Designing a minibinder against an archaeal HD/PDEase domain-containing protein

The target is an HD/PDEase domain-containing protein from Archaea, with this sequence: MLIKDVENFAKEKHKDQVRKFVGEPYFSHLENVSNIVKEYVQKENKEEMIAIALLHDILENTKTTEEELEKNFGNKIASIVKELTTDKTESEKIGKSEYLAKKLSDKRRVSDNALLIKLADRLDNVSDLHNGKNDFAKAYAKETNHIIDTVKKERKINKIHKELIGKIKGEIEKII

The starting binder has this sequence: MKLTPEELEELEKEAAALIREMGLIASDNAVQIYNQILYDIVKSGLTLEEGLEYIRRKREEWRRRKRARQ

Predicted complex (target, then binder):
């Protein structure tokens, strides 16, 4: 598996999405998340974790199917990307904030590696809220605080998780 | 670009209000949805009034889909 092929696949599937006012492609978010993940992962898992980071939103945000992911990248990568994808029925039933707090706190639903990717994803999103004085940024920061405080309370987390949470908390403090 | 900083701030508030009405503030996609709305307005060269109408149409589309799910 070549990381360049994963990048090209993700770029094509997300090609009509943008990240910022000035038209930065959505792939820049995926690239940022992959770079955060690259900083923390062990050498033997590195390529796999980078691939998952680049693909983490593909079932959520594109027409790509789980079967297409399995055929292109194998069952392990497809399974973890599925793990990262919202259960819309449960999310609508209990609300997004509570859904994420419960799901990410449950190691049986979200593995330590999947949690790492979710934290890197949240860090990049929080970091992207420049001039964080508007209502959206403050609300997003408050909901993020709730989610990560619940994860810290309800789940045994590793050193990497703690470091990413510390960075997320640092970005939230610039907003609130 | 035709929008002043003050006009852009008003559009930001309306986009945020839409995302809150949708119940999506906490979602992993919230920032992406927020940015997409504002990007569509800016890229299209819309005035403040046209941008507000764009957001209003998105709100009505979402409300229609919500009613259809009942």
């Amino acid at each position: 598996m070549l990381i360049k092929d994963v990048e090209n696949f993700a770029k094509e599937k997300h090609k009509d999405q943008v990240r910022k006012f000035v038209g930065e492609p959505y792939f820049s978010h995926l690239e940022n998340v992959s770079n955060i993940v690259k900083e923390y992962v062990q050498k033997e898992n590195k390529e796999e974790m980078i691939a998952i980071a680049l693909l983490h939103d593909i079932l959520e945000n594109t027409k790509t199917t789980e079967e297409e992911l399995e055929k292109n990248f194998g069952n392990k990568i497809a399974s973890i990307v599925k793990e990262l994808t919202t259960d819309k029925t449960e999310s609508e039933k209990i609300g997004k904030s509570e859904y994420l707090a419960k799901k990410l706190s449950d190691k049986r639903r979200v593995s330590d590696n999947a949690l790492l990717i979710k934290l890197a994803d949240r860090l990049d999103n929080v970091s992207d809220l420049h001039n964080g004085k508007n209502d959206f940024a403050k609300a997003y920061a408050k909901e993020t605080n709730h989610i990560i405080d619940t994860v810290k309370k309800e789940r045994k987390i590793n050193k990497i998780h703690k470091e990413l949470i510390g960075k997320i908390k640092g970005e939230i403090e610039k907003i609130i | 670009m035709k929008l002043t900083p003050e006009e852009l701030e008003e559009l930001e508030k309306e986009a945020a209000a839409l995302i809150r009405e949708m119940g999506l503030i906490a979602s992993d996609n919230a920032v992406q949805i927020y940015n997409q709305i504002l990007y569509d307005i800016v890229k299209s060269g819309l005035t403040l009034e046209e941008g507000l109408e764009y957001i209003r149409r998105k709100r009505e589309e979402w409300r229609r889909r919500k009613r259809a799910r009942q």

All structures and outcomes here are computed rather than measured, with each effect judged by comparing predicted interfaces.

What does Leu38Ile, in the binder's second helix, do to the starting design, our first reference? It is predicted to be harmless but no improvement, so the reference stays. Leu38 rests against the target's Phe21, whereas isoleucine finds no lasting partner, and a few contacts elsewhere fade. The packing against Phe21 appears dispensable.

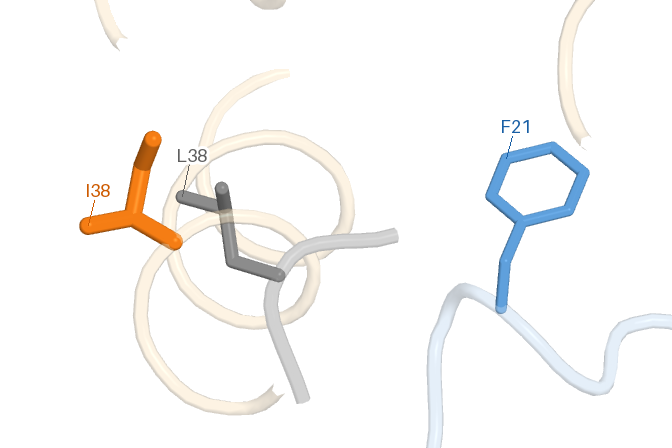
Leu38Ile beside the target's Phe21, with the old side chain gray, the new one orange and target residues blue. In every panel, a dashed line is a polar contact in that particular model; some don't hold up in repeat predictions, and the text doesn't count them.

How does Ala16Met, in the binder's first helix, fare? It is expected to enhance affinity and becomes the reference. Alanine already touches the target's Phe136, and methionine keeps that contact while reaching Asp135. A long, flexible, nonpolar side chain probably covers this aromatic patch more fully than a methyl group can.

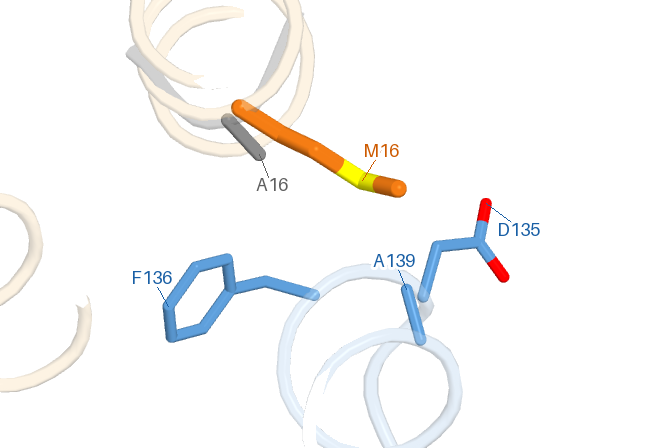
Ala16Met with the target's Asp135, Phe136 and Ala139.

What follows from Glu12Asp, a turn earlier in that helix? The variant is expected to be a much weaker binder and is dropped. Glutamate only grazes the target's Asn134, while aspartate packs against it, so the contacts do not explain the loss. Aspartate's poorer fit in helices may contribute.

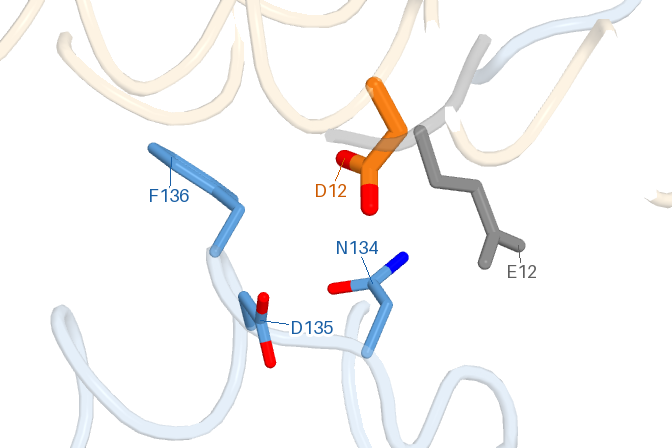
Glu12Asp near the target's Asn134, Asp135 and Phe136.

What about Ser27His in the binder's loop, together with Gln32Met in its second helix? The pair comes out behind in the prediction, and the reference stands. Serine lies against the target's Lys96; histidine packs and hydrogen-bonds with both Lys96 and Glu60. Methionine settles against the target's Tyr26 and Asn61, where glutamine only brushed Tyr26. Added contacts evidently need not improve a design, and neither change can be blamed alone.

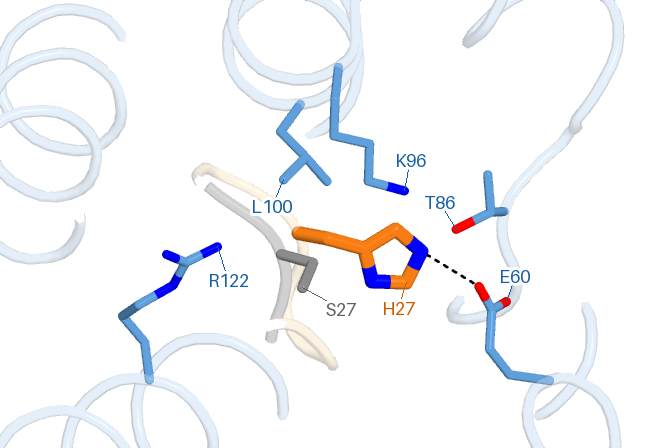
Ser27His among the target's Glu60, Lys96 and Arg122.

How does the design respond to Ala30Tyr, near the start of the second helix? This change is predicted to be very harmful and is discarded. Alanine nestles against the target's Phe136 and Tyr140, but with tyrosine the binder cannot be placed reliably. The likely reason is that a large ring has no room there.

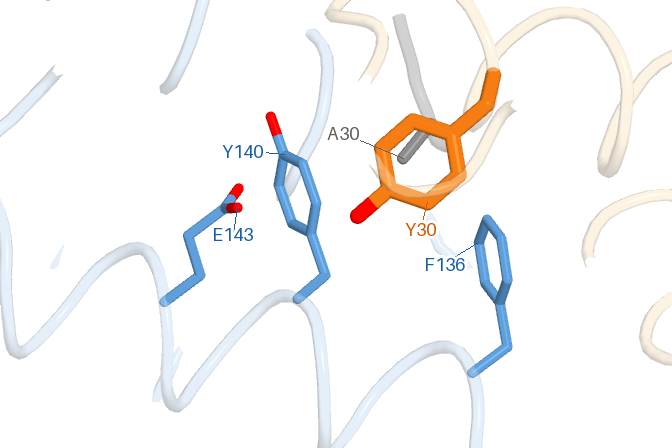
Ala30Tyr with the target's Phe136, Tyr140 and Glu143.

What happens when the binder takes Ser27Tyr and Gln32Glu together? The variant falls far behind in the prediction and is not kept. Serine's contact with the target's Lys96 and glutamine's light touch on Tyr26 give way to an uncertain binding arrangement. Bulk at 27 or negative charge at 32 could be responsible, but this step cannot separate them.

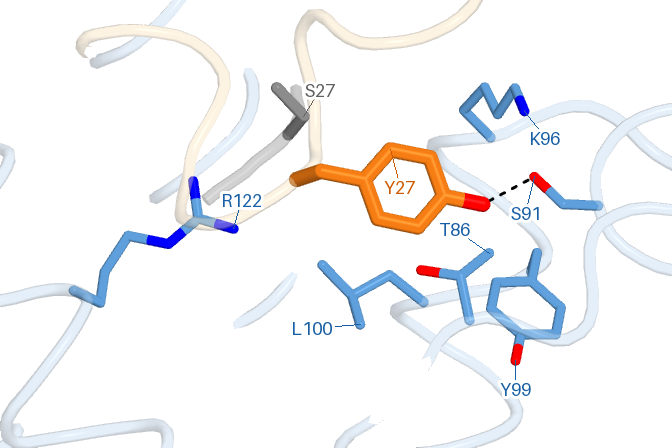
Ser27Tyr amid the target's Thr86, Lys96, Tyr99 and Leu100.

What is the effect of Lys13Phe in the first helix? It is expected to reduce affinity sharply, so Lys13 stays. Lysine has no persistent target contact, and phenylalanine merely skims the target's Asp135. The contacts say little, though losing a positive charge near that acidic residue and exposing a greasy ring are plausible costs.

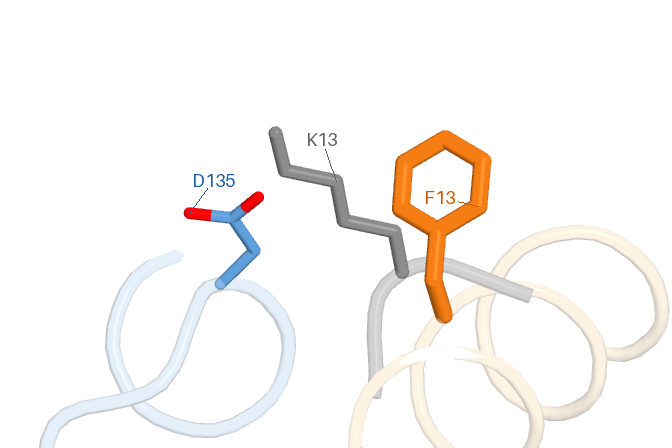
Lys13Phe near the target's Asp135.

How does Val31Tyr, in the second helix, compare with the reference? It is expected to be a far weaker binder and is set aside. Valine sits against the target's Asn125, Leu129, Phe136 and Tyr140. Tyrosine reaches Arg19 and hydrogen-bonds to Asp128, but loses Asn125 and Tyr140. The site seems to suit a compact side chain, and the new bond does not make up for the poorer fit.

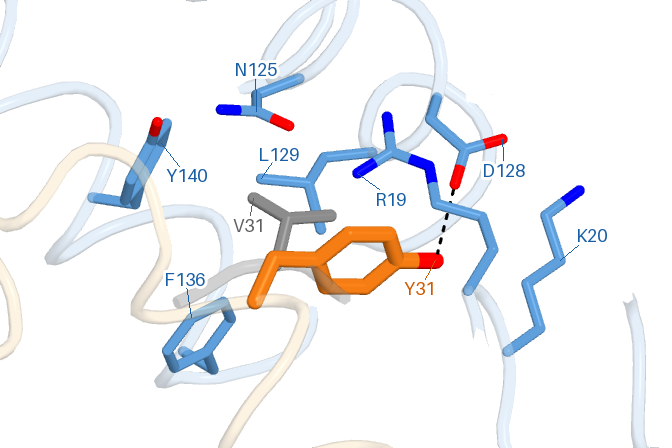
Val31Tyr with the target's Arg19, Asn125, Asp128, Leu129, Phe136 and Tyr140.

What does Asp28Asn do in the binder's loop? It is predicted to be helpful and joins Met16 in the reference. Aspartate forms salt bridges with the target's Lys118 and Arg122, but also lies close to the negatively charged Asp121. Asparagine gives up the salt bridges and hydrogen-bonds to Asp121, Arg122 and the backbone of Lys118. The binder's backbone here keeps its bond to Asn125 and adds another to Tyr140. A neutral amide, able to both donate and accept hydrogen bonds, probably suits this mixture of charges better.

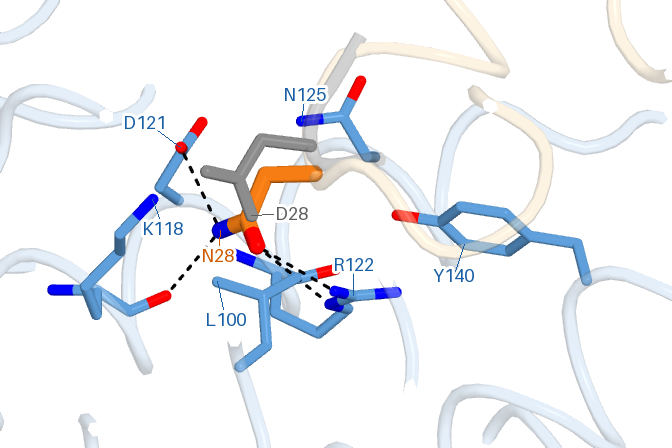
Asp28Asn among the target's Lys118, Asp121, Arg122, Asn125 and Tyr140.

Where does combining Glu12Gln in the first helix with Asn28Asp in the loop lead? The pair is expected to reduce affinity, and the reference is unchanged. Position 12 trades a faint contact with the target's Asn134 for an equally faint one with Phe21. Asp28 regains its salt bridges but again faces Asp121, and the binder's Gln32 loses a hydrogen bond to the target's Asn125. The previous step points to Asp28 as the likely cause, leaving the effect of Gln12 unknown.

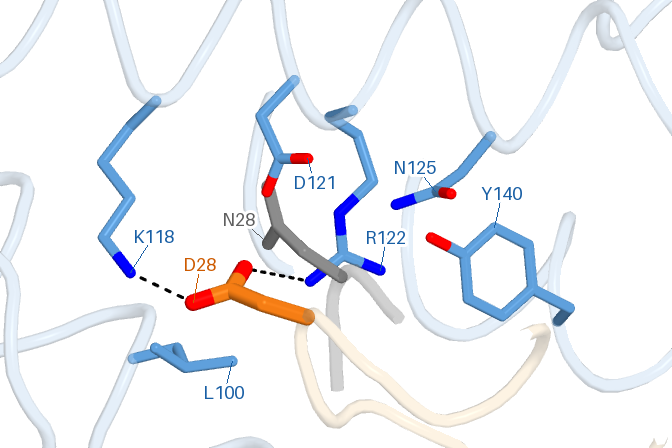
Asn28Asp with the target's Lys118, Asp121, Arg122 and Asn125.

How do the loop changes Ile25Val and Asn28His fare together? They are predicted to be highly harmful, and neither is retained. In the reference, Ile25 packs against the target's Phe136 and Ala139 while Asn28 makes its hydrogen bonds; the variant has no dependable placement. Valine may be too short, histidine too bulky, or both.

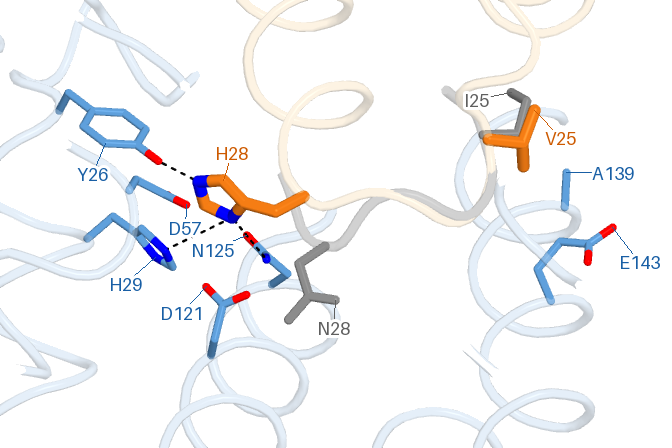
Asn28His and Ile25Val with the target's His29, Asp121, Asn125, Ala139 and Glu143.

What comes of Ser27Met in the loop with Tyr39Ile in the second helix? This design comes out far behind in the prediction and is dropped. Ser27 and Tyr39 lie against the target's Lys96 and Val22 respectively, but the variant's position on the target is unresolved. Every larger residue tried at 27 has accompanied a loss, which suggests limited room, although each came with another change.

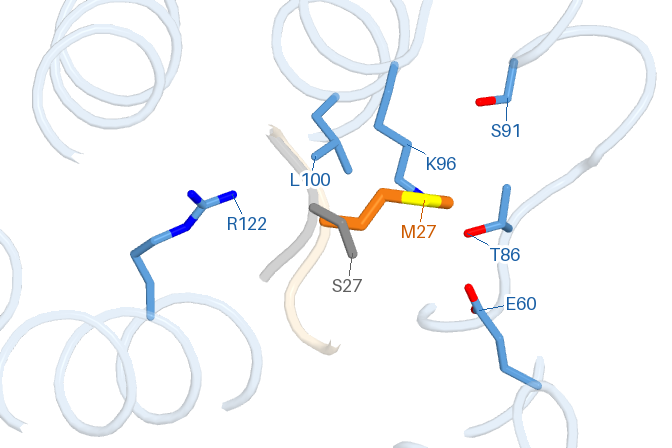
Ser27Met near the target's Glu60, Lys96 and Arg122, with the variant laid onto the earlier design's pose.

What does the binder's loop make of Gly23Ala? The change is expected to reduce affinity greatly, so glycine remains. Glycine hardly meets the target's Lys96, yet adding a methyl group leaves no trustworthy model of the complex. Glycine can adopt backbone angles that strain other residues, and the loop may need that freedom to turn out of the first helix.

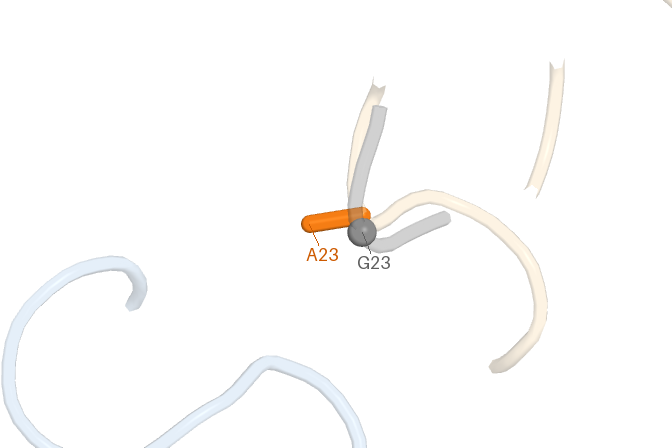
Gly23Ala, with no target residue close enough to be drawn.

How do Val31Pro and Tyr39Met, both in the second helix, compare with the reference? Together they come out ahead in the prediction, and both are carried forward. Proline keeps valine's packing against the target's Asn125, Leu129, Phe136 and Tyr140, though not Asp128. Methionine loses tyrosine's contact with the target's Val22 and finds no steady replacement. The contacts do not explain the gain. Proline is compact and may steady the helix's first turn, but neither change is tested alone.

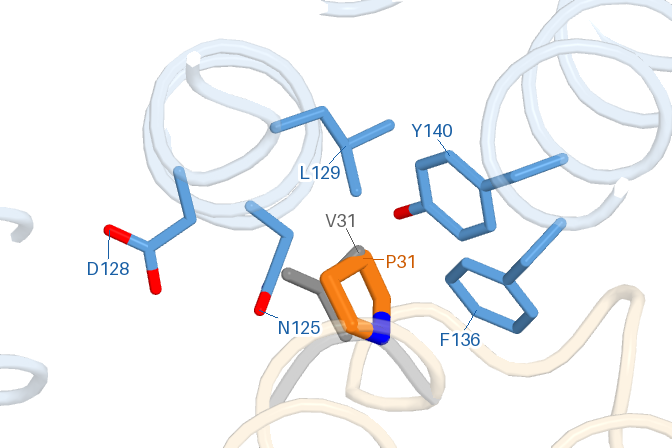
Val31Pro with the target's Asn125, Asp128, Leu129, Phe136 and Tyr140.

What about Asn35His, a turn beyond Pro31? It is predicted to be neutral, and the reference holds. Asparagine just reaches the target's Asp128, and histidine packs against it more fully. That extra contact appears to be worth little.

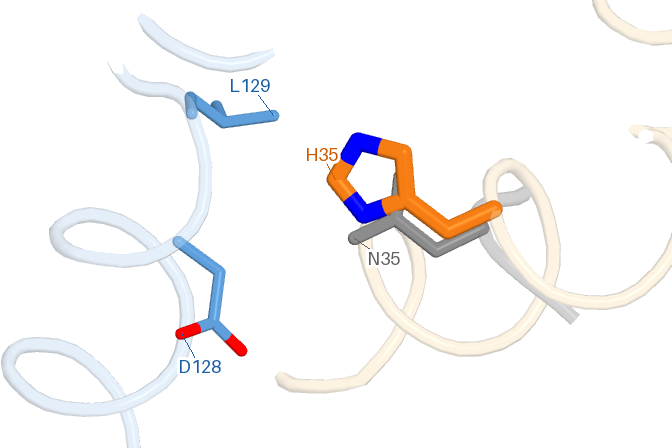
Asn35His beside the target's Asp128 and Leu129.

What does Ile19Met do in the first helix? The variant is expected to be a weaker binder, so Ile19 stays. Both side chains pack against the target's Phe136, leaving the contacts unable to explain the difference. Branched isoleucine may offer a firmer, better-shaped surface here than flexible methionine.

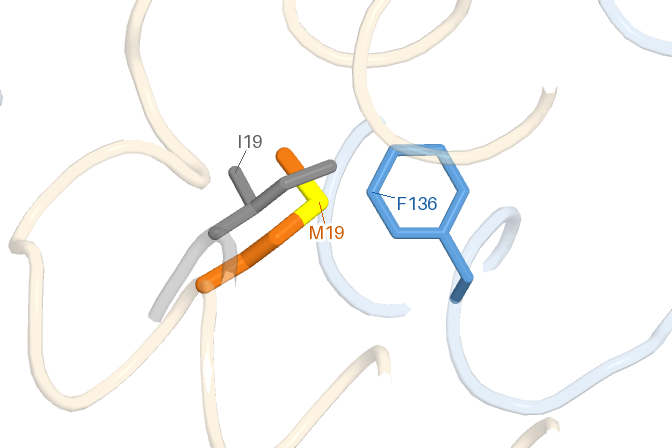
Ile19Met against the target's Phe136.

The best design overall carries Ala16Met, Asp28Asn, Val31Pro and Tyr39Met. It has a confidently modelled interface and is expected to be a much stronger binder than the starting design. Its sequence is: MKLTPEELEELEKEAMALIREMGLIASNNAPQIYNQILMDIVKSGLTLEEGLEYIRRKREEWRRRKRARQ

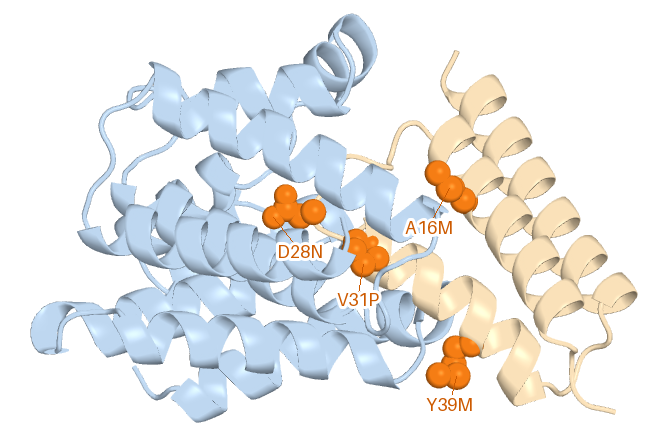
The final complex, with the target pale blue, the binder pale orange and side chains that differ from the start as orange spheres.

The predictions favor a binder that surrounds the target's Phe136 with well-fitted, largely nonpolar side chains: a long methionine at binder position 16, isoleucines at 19 and 25, and Tyr34. Positions 30 and 31, which also meet the target's Tyr140, do best with compact residues such as alanine and proline, the latter tested only alongside Met39. Among the target's Lys118, Asp121 and Arg122, the predictions prefer a neutral asparagine at binder position 28 to a charged aspartate.

They also favor keeping the binder's Gly23, Glu12 and Lys13, despite their scant contact with the target, and more tentatively a small Ser27 and a Gln32 that can hydrogen-bond to the target's His29 and Asn125. Binder positions 35 and 38 tolerate the substitutions tried. The main things to avoid are bulky rings at 13, 30 and 31, negative charge beside the target's Asp121, and the assumption that more contact means stronger predicted binding.